Mutations in a minibinder against a chagasin domain protein

The target was the proteinase inhibitor I42 chagasin domain-containing protein from Bacteriovoracales.

Target sequence: MHNLKTIIFAFCFTFTSAVLGADTLKLDGGVFDNVDGSAKIEQVKDGQNKVTINLDNLKPNSLYTVWLVNEKPEMSMTGLGSGNYSFQTDSEGNGTYTATINKGELAKWQVLKVVLHPDGNPKNMKNIKSAATGDLTKVQRAAE

Starting binder sequence: ELRMPFSAEEVKDLSEEEAEEFFKKKIKENGGKSSPDYAPPENEEEFQELVDLYIFNFLILLKN

Predicted complex (target, then binder):
Amino acid sequence: MHNLKTIIFAFCFTFTSAVLGADTLKLDGGVFDNVDGSAKIEQVKDGQNKVTINLDNLKPNSLYTVWLVNEKPEMSMTGLGSGNYSFQTDSEGNGTYTATINKGELAKWQVLKVVLHPDGNPKNMKNIKSAATGDLTKVQRAAE
Amino acid sequence: ELRMPFSAEEVKDLSEEEAEEFFKKKIKENGGKSSPDYAPPENEEEFQELVDLYIFNFLILLKN
Repeated sequence: MHNLKTIIFAFCFTFTSAVLGADTLKLDGGVFDNVDGSAKIEQVKDGQNKVTINLDNLKPNSLYTVWLVNEKPEMSMTGLGSGNYSFQTDSEGNGTYTATINKGELAKWQVLKVVLHPDGNPKNMKNIKSAATGDLTKVQRAAE
Repeated sequence: ELRMPFSAEEVKDLSEEEAEEFFKKKIKENGGKSSPDYAPPENEEEFQELVDLYIFNFLILLKN
């Protein structure tokens, strides 16, 4: 018999986040002259890209949606992420949005767009305004 | 995913009104079937909704 302190197992947890590559895309304001924003694109394990968008100086307490767009040879678009592809800004006009997308799928898209919905309805496609734009062809992404 | 049977260059110089008429023409020419994501519109409301989606992409592309 011995007391309970004979087996002290110092287990060093190594928190390893496997980020295989990362790039940052600057987002240019649309109707907002002083928008400061970025999209960080991280290649993560299991064939994914993680996209993290940070924007400042947006309209406060407002709803935005995030889209991927092709301009040529034919125009096309899809939402980035799931659900309504939306986020809301805080009272200071700051917003953050995170989504994952399969490797190779992100590489098919030319433009990232962030869109303001003035009426707060992410499904209303009228009276929208472009809030931020990024050129995805200038960043390193997972090829298919 | 929305696909439109024209490039951004074909519409970049159009006014919103001119672009809307161009989109209505293109939808009618293609029956709204440029991809598996869209069935042809069955009525005027669905037709206008598809036109509004085309206008959405036009506005975020060309008006910022």

All structures and binding effects described here were computed, and none was measured.

1. Met4 to Phe with Phe56 to Leu was predicted to diminish binding relative to the starting design. Met4, in the binder's N-terminal loop, had lain against target Met75 and shared a backbone hydrogen bond with it. Phe56, on the second helix, had covered a hydrophobic patch formed by target Trp67, Met77, Val115, Met125 and Ile128. Leucine may have been too small for that patch, but the mutant could not be placed reliably.

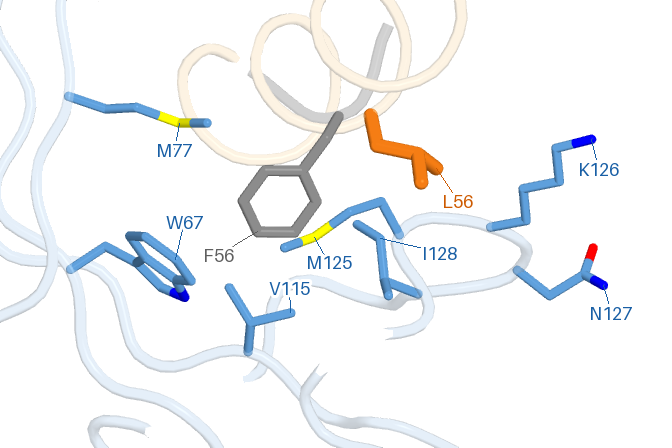
Phe56 to Leu, overlaid on the earlier pose near target Trp67, Met77, Val115, Met125 and Ile128, with the old side chain gray, the new one orange and target residues blue. The close-ups each come from a single predicted structure, whose polar contacts are dashed; the text goes by what most predictions agree on, which may be fewer bonds.

2. With Leu2 to Phe, Met4 to Leu and Ser7 to Phe, computed binding went down. Leu2 and Met4 had paired their backbones with target Met77 and Met75, much as neighboring strands do, while Ser7 only grazed the target. The mutant's position was too uncertain to show which change mattered.

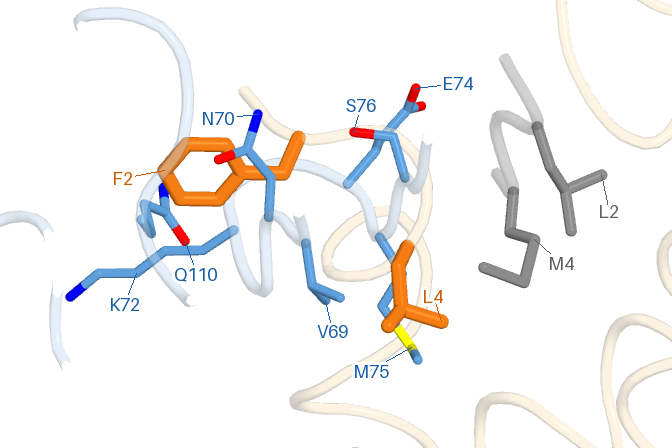
Leu2 to Phe and Met4 to Leu, overlaid on the earlier pose near target Glu74, Met75 and Ser76.

3. The mutant combining Met4 to Ile, Phe6 to Val and Phe56 to Leu was less likely to bind, by the model. Two loop residues that had rested on target Met75 became beta-branched, and the helix lost its ring over the hydrophobic patch. Reduced nonpolar coverage was a possible cause, though again no dependable binding geometry emerged.

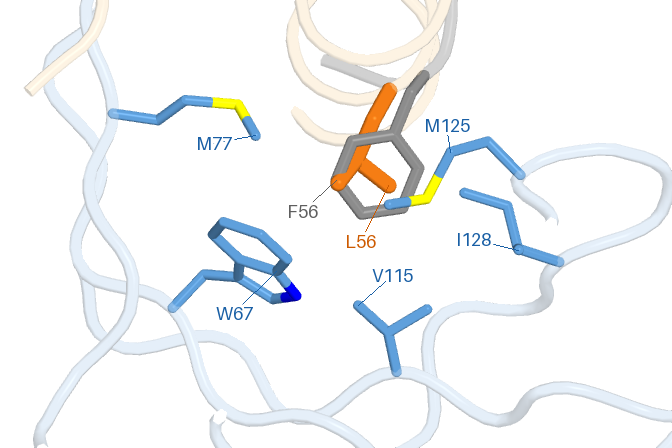
Phe56 to Leu beside target Trp67, Met77, Val115, Met125 and Ile128.

4. Met4 to Leu with Val11 to Gln was predicted to be deleterious. Val11 had only brushed target Met75, and this mutant also failed to settle convincingly on the target. Every mutant so far had replaced Met4, hinting that its flexible, unbranched side chain suited the site, but it had never been changed alone. The starting design remained the best so far.

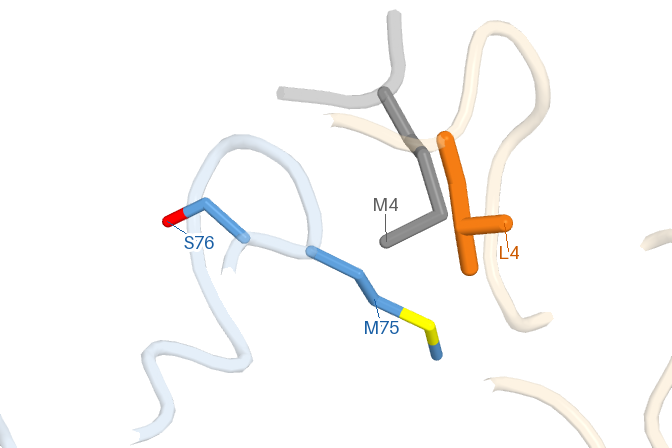
Met4 to Leu beside target Met75 and Ser76.

5. Glu1 to Gln, Glu42 to Lys and Asn57 to Leu together were predicted to boost binding greatly. On the second helix, Asn57 had touched only target Met77, whereas leucine spanned Met75, Ser76 and Met77. Residue 1 moved from target Trp109 to Thr78, and residue 42 stayed clear of the interface. Binder Leu62 also reached target Met75, although Phe6 and Ala8 lost backbone hydrogen bonds. Replacing a polar amide between two methionines with a hydrocarbon was the most plausible source of the gain, but it was not isolated. All three mutations were carried forward.

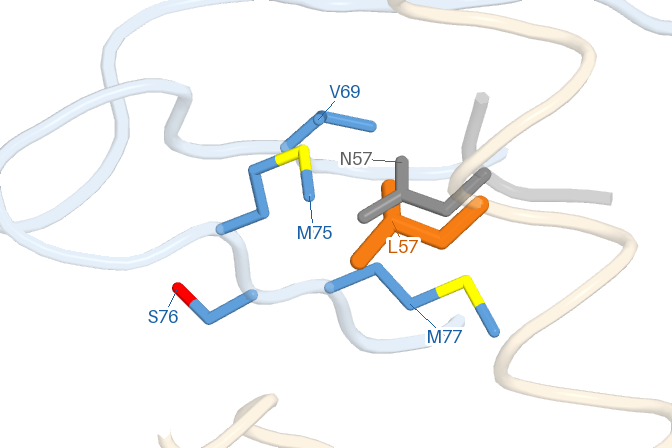
Asn57 to Leu beside target Val69, Met75, Ser76 and Met77.

6. Leu14 to Met was predicted to be neutral. Neither side chain at this loop position made a lasting contact with the target, so a conservative swap presumably had little to affect. Leu14 was retained.

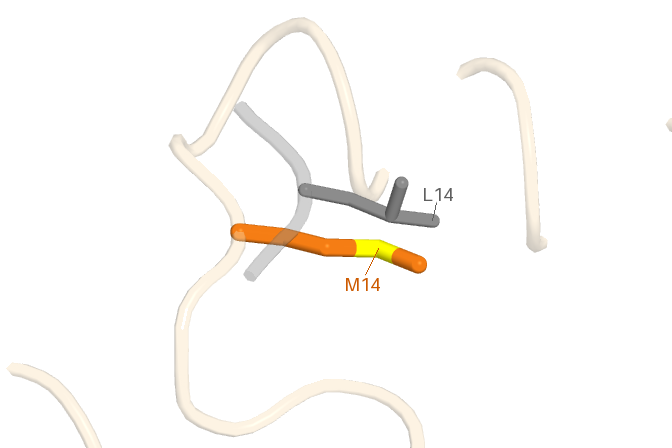
Leu14 to Met, with no target residue near enough to draw.

7. Phe6 to Asn with Leu59 to Asn was expected to give a weaker binder. Loop residue 6 left target Met75 and merely skimmed Glu74. On the helix, Asn59 stayed against target Ile128 and added a hydrogen bond to the Met125 backbone. The binder's first helix gained contacts with target Lys126 and Asn127, but its first three residues lost packing. The new polar contacts apparently did not make up for this.

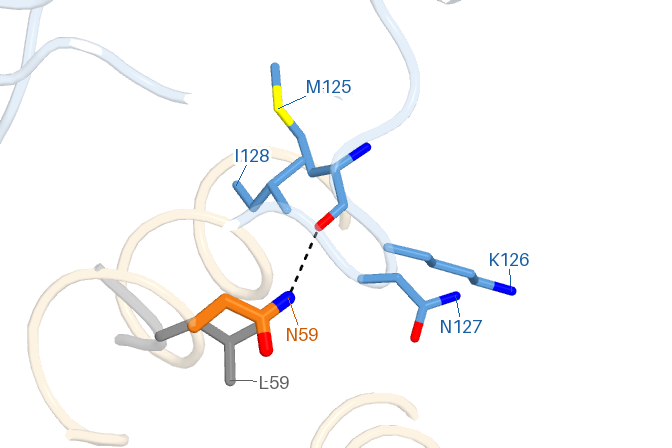
Leu59 to Asn beside target Met125, Lys126, Asn127 and Ile128.

8. Computed binding fell sharply with Phe56 to Met and Leu62 to Met. Met56 reached the same five target residues as the phenylalanine, while residue 62 largely withdrew from target Met75. A flexible chain may have filled the patch around target Trp67 less well than a flat, rigid ring, although the two mutations could not be separated.

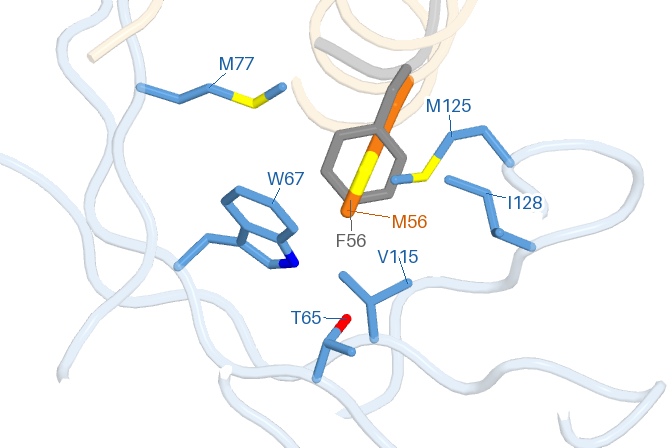
Phe56 to Met beside target Trp67, Met77, Val115, Met125 and Ile128.

9. Leu2 to Ala, on its own, was predicted to be strongly deleterious. Alanine kept the backbone hydrogen bond to target Met77 and still touched that residue, but binder Phe6 came off target Met75. Backbone pairing was evidently not enough. The larger leucine probably buried more surface and helped hold the loop in place.

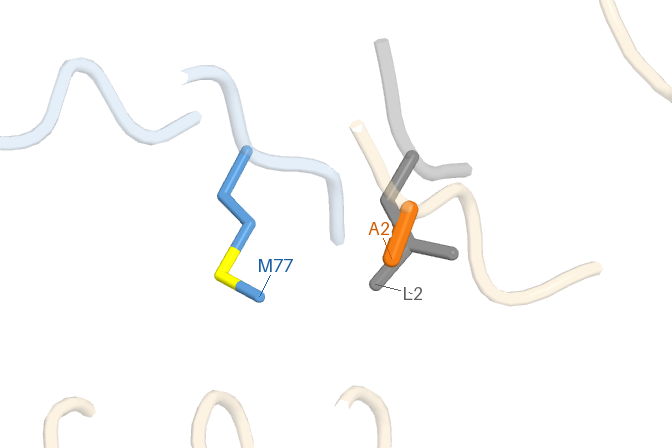
Leu2 to Ala beside target Met77.

10. Gln1 to Glu, Arg3 to Lys and Leu14 to Met made a mutant that was less likely to bind, by the model. Lys3 preserved the arginine's salt bridge to target Glu74 and its contact with Ser76. Glu1 shifted from target Thr78 to Trp109, bringing its negative charge close to target Glu105. Since Met14 alone had been neutral in the predictions, that repulsion or a poorer fit of lysine seemed the likelier cause.

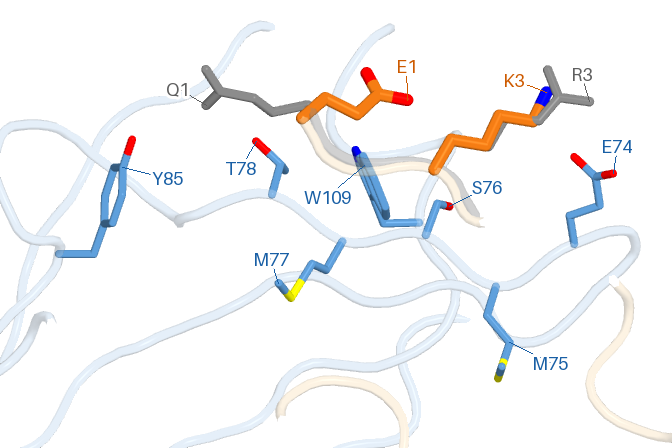
Gln1 to Glu and Arg3 to Lys near target Glu74, Ser76, Thr78 and Trp109.

11. Arg3 to Pro with Met4 to Trp was predicted to diminish binding severely. Both positions disengaged, giving up the salt bridge to target Glu74 and the backbone hydrogen bond to Met75. Binder Pro5 and Phe6 picked up contacts with those residues, while Ala8 and Ile60 lost packing. Proline's constrained backbone and tryptophan's bulk may both have disturbed the loop's alignment with the target.

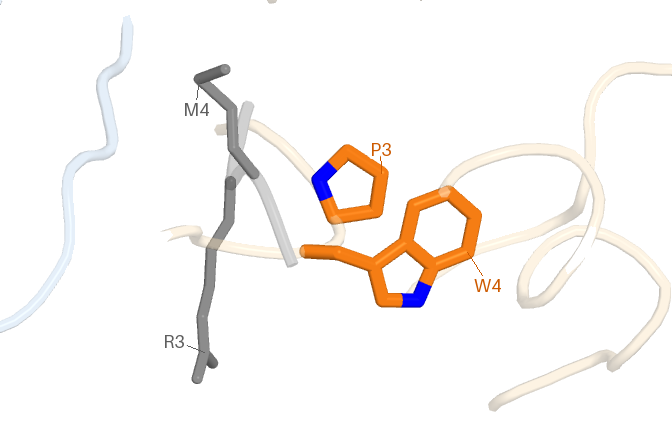
Arg3 to Pro and Met4 to Trp, with the old binder overlaid on the new pose and no target residue near enough to draw.

12. Computed binding went down for Ala8 to Gln with Ile55 to Phe. Loop residue 8 still met target Met75, and helix residue 55 still met Lys126. Elsewhere, binder Glu20 gained a salt bridge to target Lys126, but Ile60 came away from target Lys113 and Leu62 from Met75. The larger side chains may have nudged the end of the helix out of position.

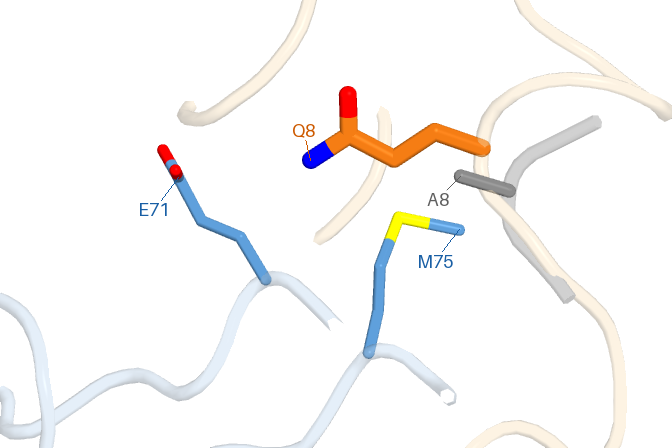
Ala8 to Gln beside target Glu71 and Met75.

13. Met4 to Ala, Tyr38 to His and Phe56 to Asp were together predicted to be deleterious. Ala4 kept the backbone hydrogen bond to target Met75 but no longer packed against it, and His38 lost the loop tyrosine's hydrogen bond to target Glu74. Asp56 touched only Met125 of the target's hydrophobic patch, where a small charged group was probably a poor match. Binder Phe6 and Ala8 regained their backbone hydrogen bonds, while Ile60 lost its bond to target Lys113.

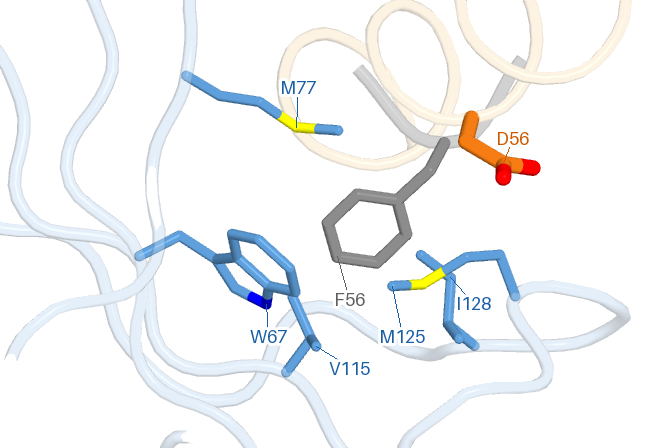
Phe56 to Asp beside target Trp67, Met77, Val115, Met125 and Ile128.

14. The mutant with Gln1 to Thr and Arg3 to Met was expected to be a much weaker binder. Thr1 made only glancing contacts. Met3 still lay on target Ser76 but could not form the salt bridge to Glu74. Both mutants that removed this positive charge had fared very poorly, which suggested that it mattered, although each carried a second mutation.

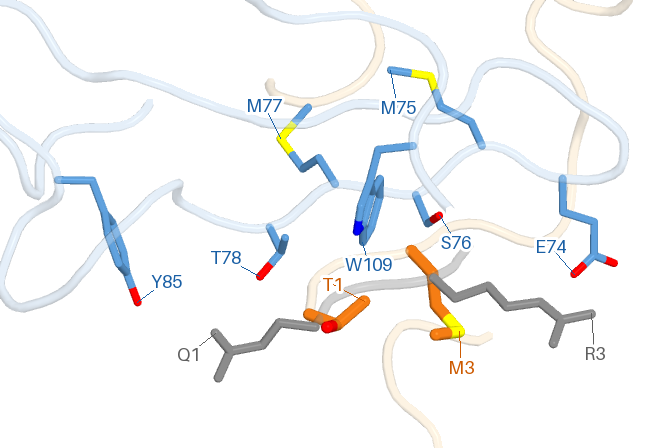
Gln1 to Thr and Arg3 to Met near target Glu74, Ser76, Thr78 and Trp109.

15. Gln1 to Pro with Leu53 to Lys was predicted to be beneficial. Pro1 left target Thr78 for Trp109, an aromatic surface well suited to a proline ring. On the helix, Lys53 gave up most of the leucine's contact with target Met77 and Met125. Binder Glu20 formed a salt bridge to target Lys126, and Phe6 slipped off Met75. These mixed changes did not clearly explain the gain. The mutant became the best design so far.

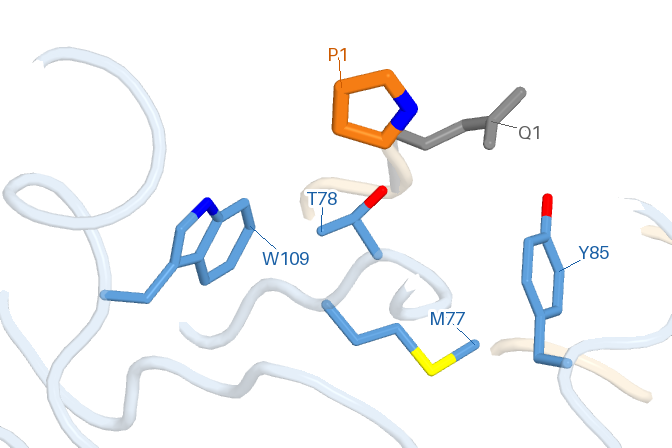
Gln1 to Pro near target Met77, Thr78, Tyr85 and Trp109.

16. Leu59 to Val with Asn64 to Met left computed binding about the same. The shorter valine lost target Lys126 and scarcely reached Ile128, while the C-terminal residue remained peripheral. Binder Phe6 returned to target Met75, but the contacts of Pro1 with Trp109 and Glu20 with Lys126 disappeared, suggesting that neither was essential. The mutations were not kept.

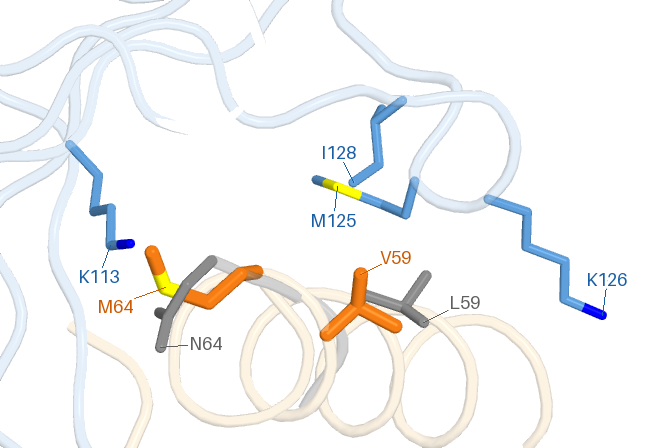
Leu59 to Val and Asn64 to Met near target Lys113, Met125, Lys126 and Ile128.

17. Leu62 to Phe alone made the design more likely to bind, by the model. In the best design so far, Leu62, near the end of the second helix, had no persistent target contact. The phenyl ring reached target Glu71 and Met75, and binder Phe6, Ala8 and Val11 gained packing on the same site, although Pro1 left target Trp109. The ring probably completed a nonpolar cluster around Met75. This mutation was carried forward.

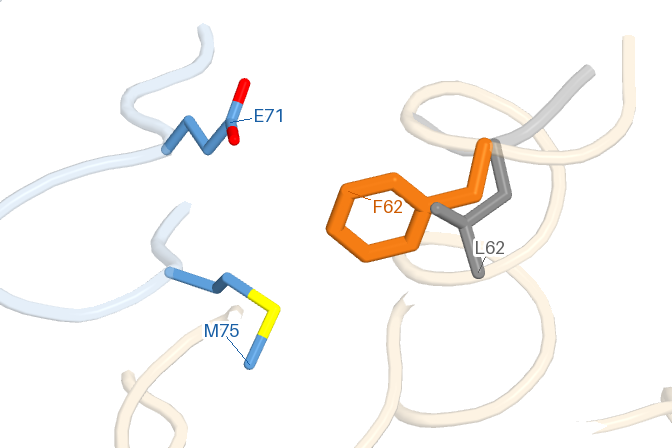
Leu62 to Phe beside target Glu71 and Met75.

18. Ser7 to Asn with Glu16 to Ser was predicted to be neutral. Loop residue 7 stayed on the fringe of target Pro73 and Met75, and residue 16, on the first helix, lost only a faint contact with target Lys126. Both seemed too peripheral to matter, and neither mutation was kept.

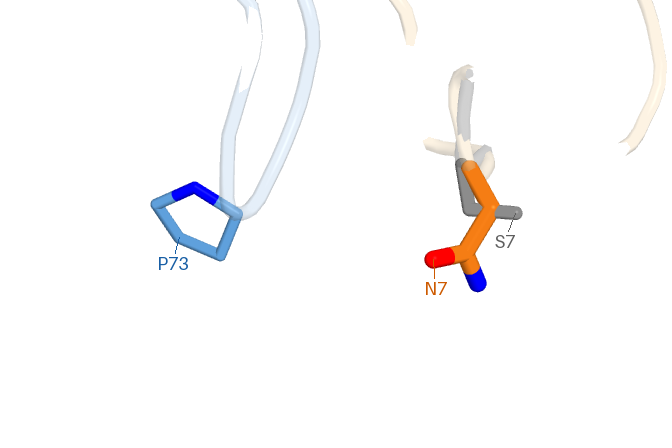
Ser7 to Asn beside target Pro73.

The best design overall was mutant 17, which carried Glu1 to Pro, Glu42 to Lys, Leu53 to Lys, Asn57 to Leu and Leu62 to Phe. It had a confidently modelled interface and was expected to be a much stronger binder than the starting design.

Final binder sequence: PLRMPFSAEEVKDLSEEEAEEFFKKKIKENGGKSSPDYAPPKNEEEFQELVDKYIFLFLILFKN

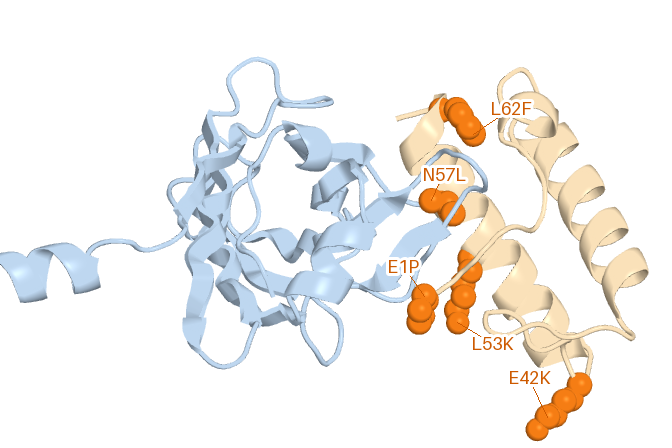
The whole final complex, with the target pale blue, the binder pale orange and the side chains that differ from the start as orange spheres.

The predictions favored a binder that covered the target's methionines with a loop and a helix. In the loop, they favored Leu2 and Met4, packed and backbone-paired with target Met77 and Met75, and Arg3 opposite target Glu74. On the helix, they favored aromatic Phe56 over the patch around target Trp67, nonpolar Leu57 across Met75 and Met77, and Phe62 against Glu71 and Met75. Binder Leu61 added nonpolar contact and Asp52 paired with target Lys126, though neither was varied.

Single mutations supported only the preferences for leucine over alanine at position 2 and phenylalanine over leucine at 62, so the rest were inferences from combinations. The predictions argued against shrinking Leu2, removing the charge at 3, replacing Met4 or Phe56, trading hydrophobic packing for polar contacts and, more tentatively, placing an acid near target Glu105.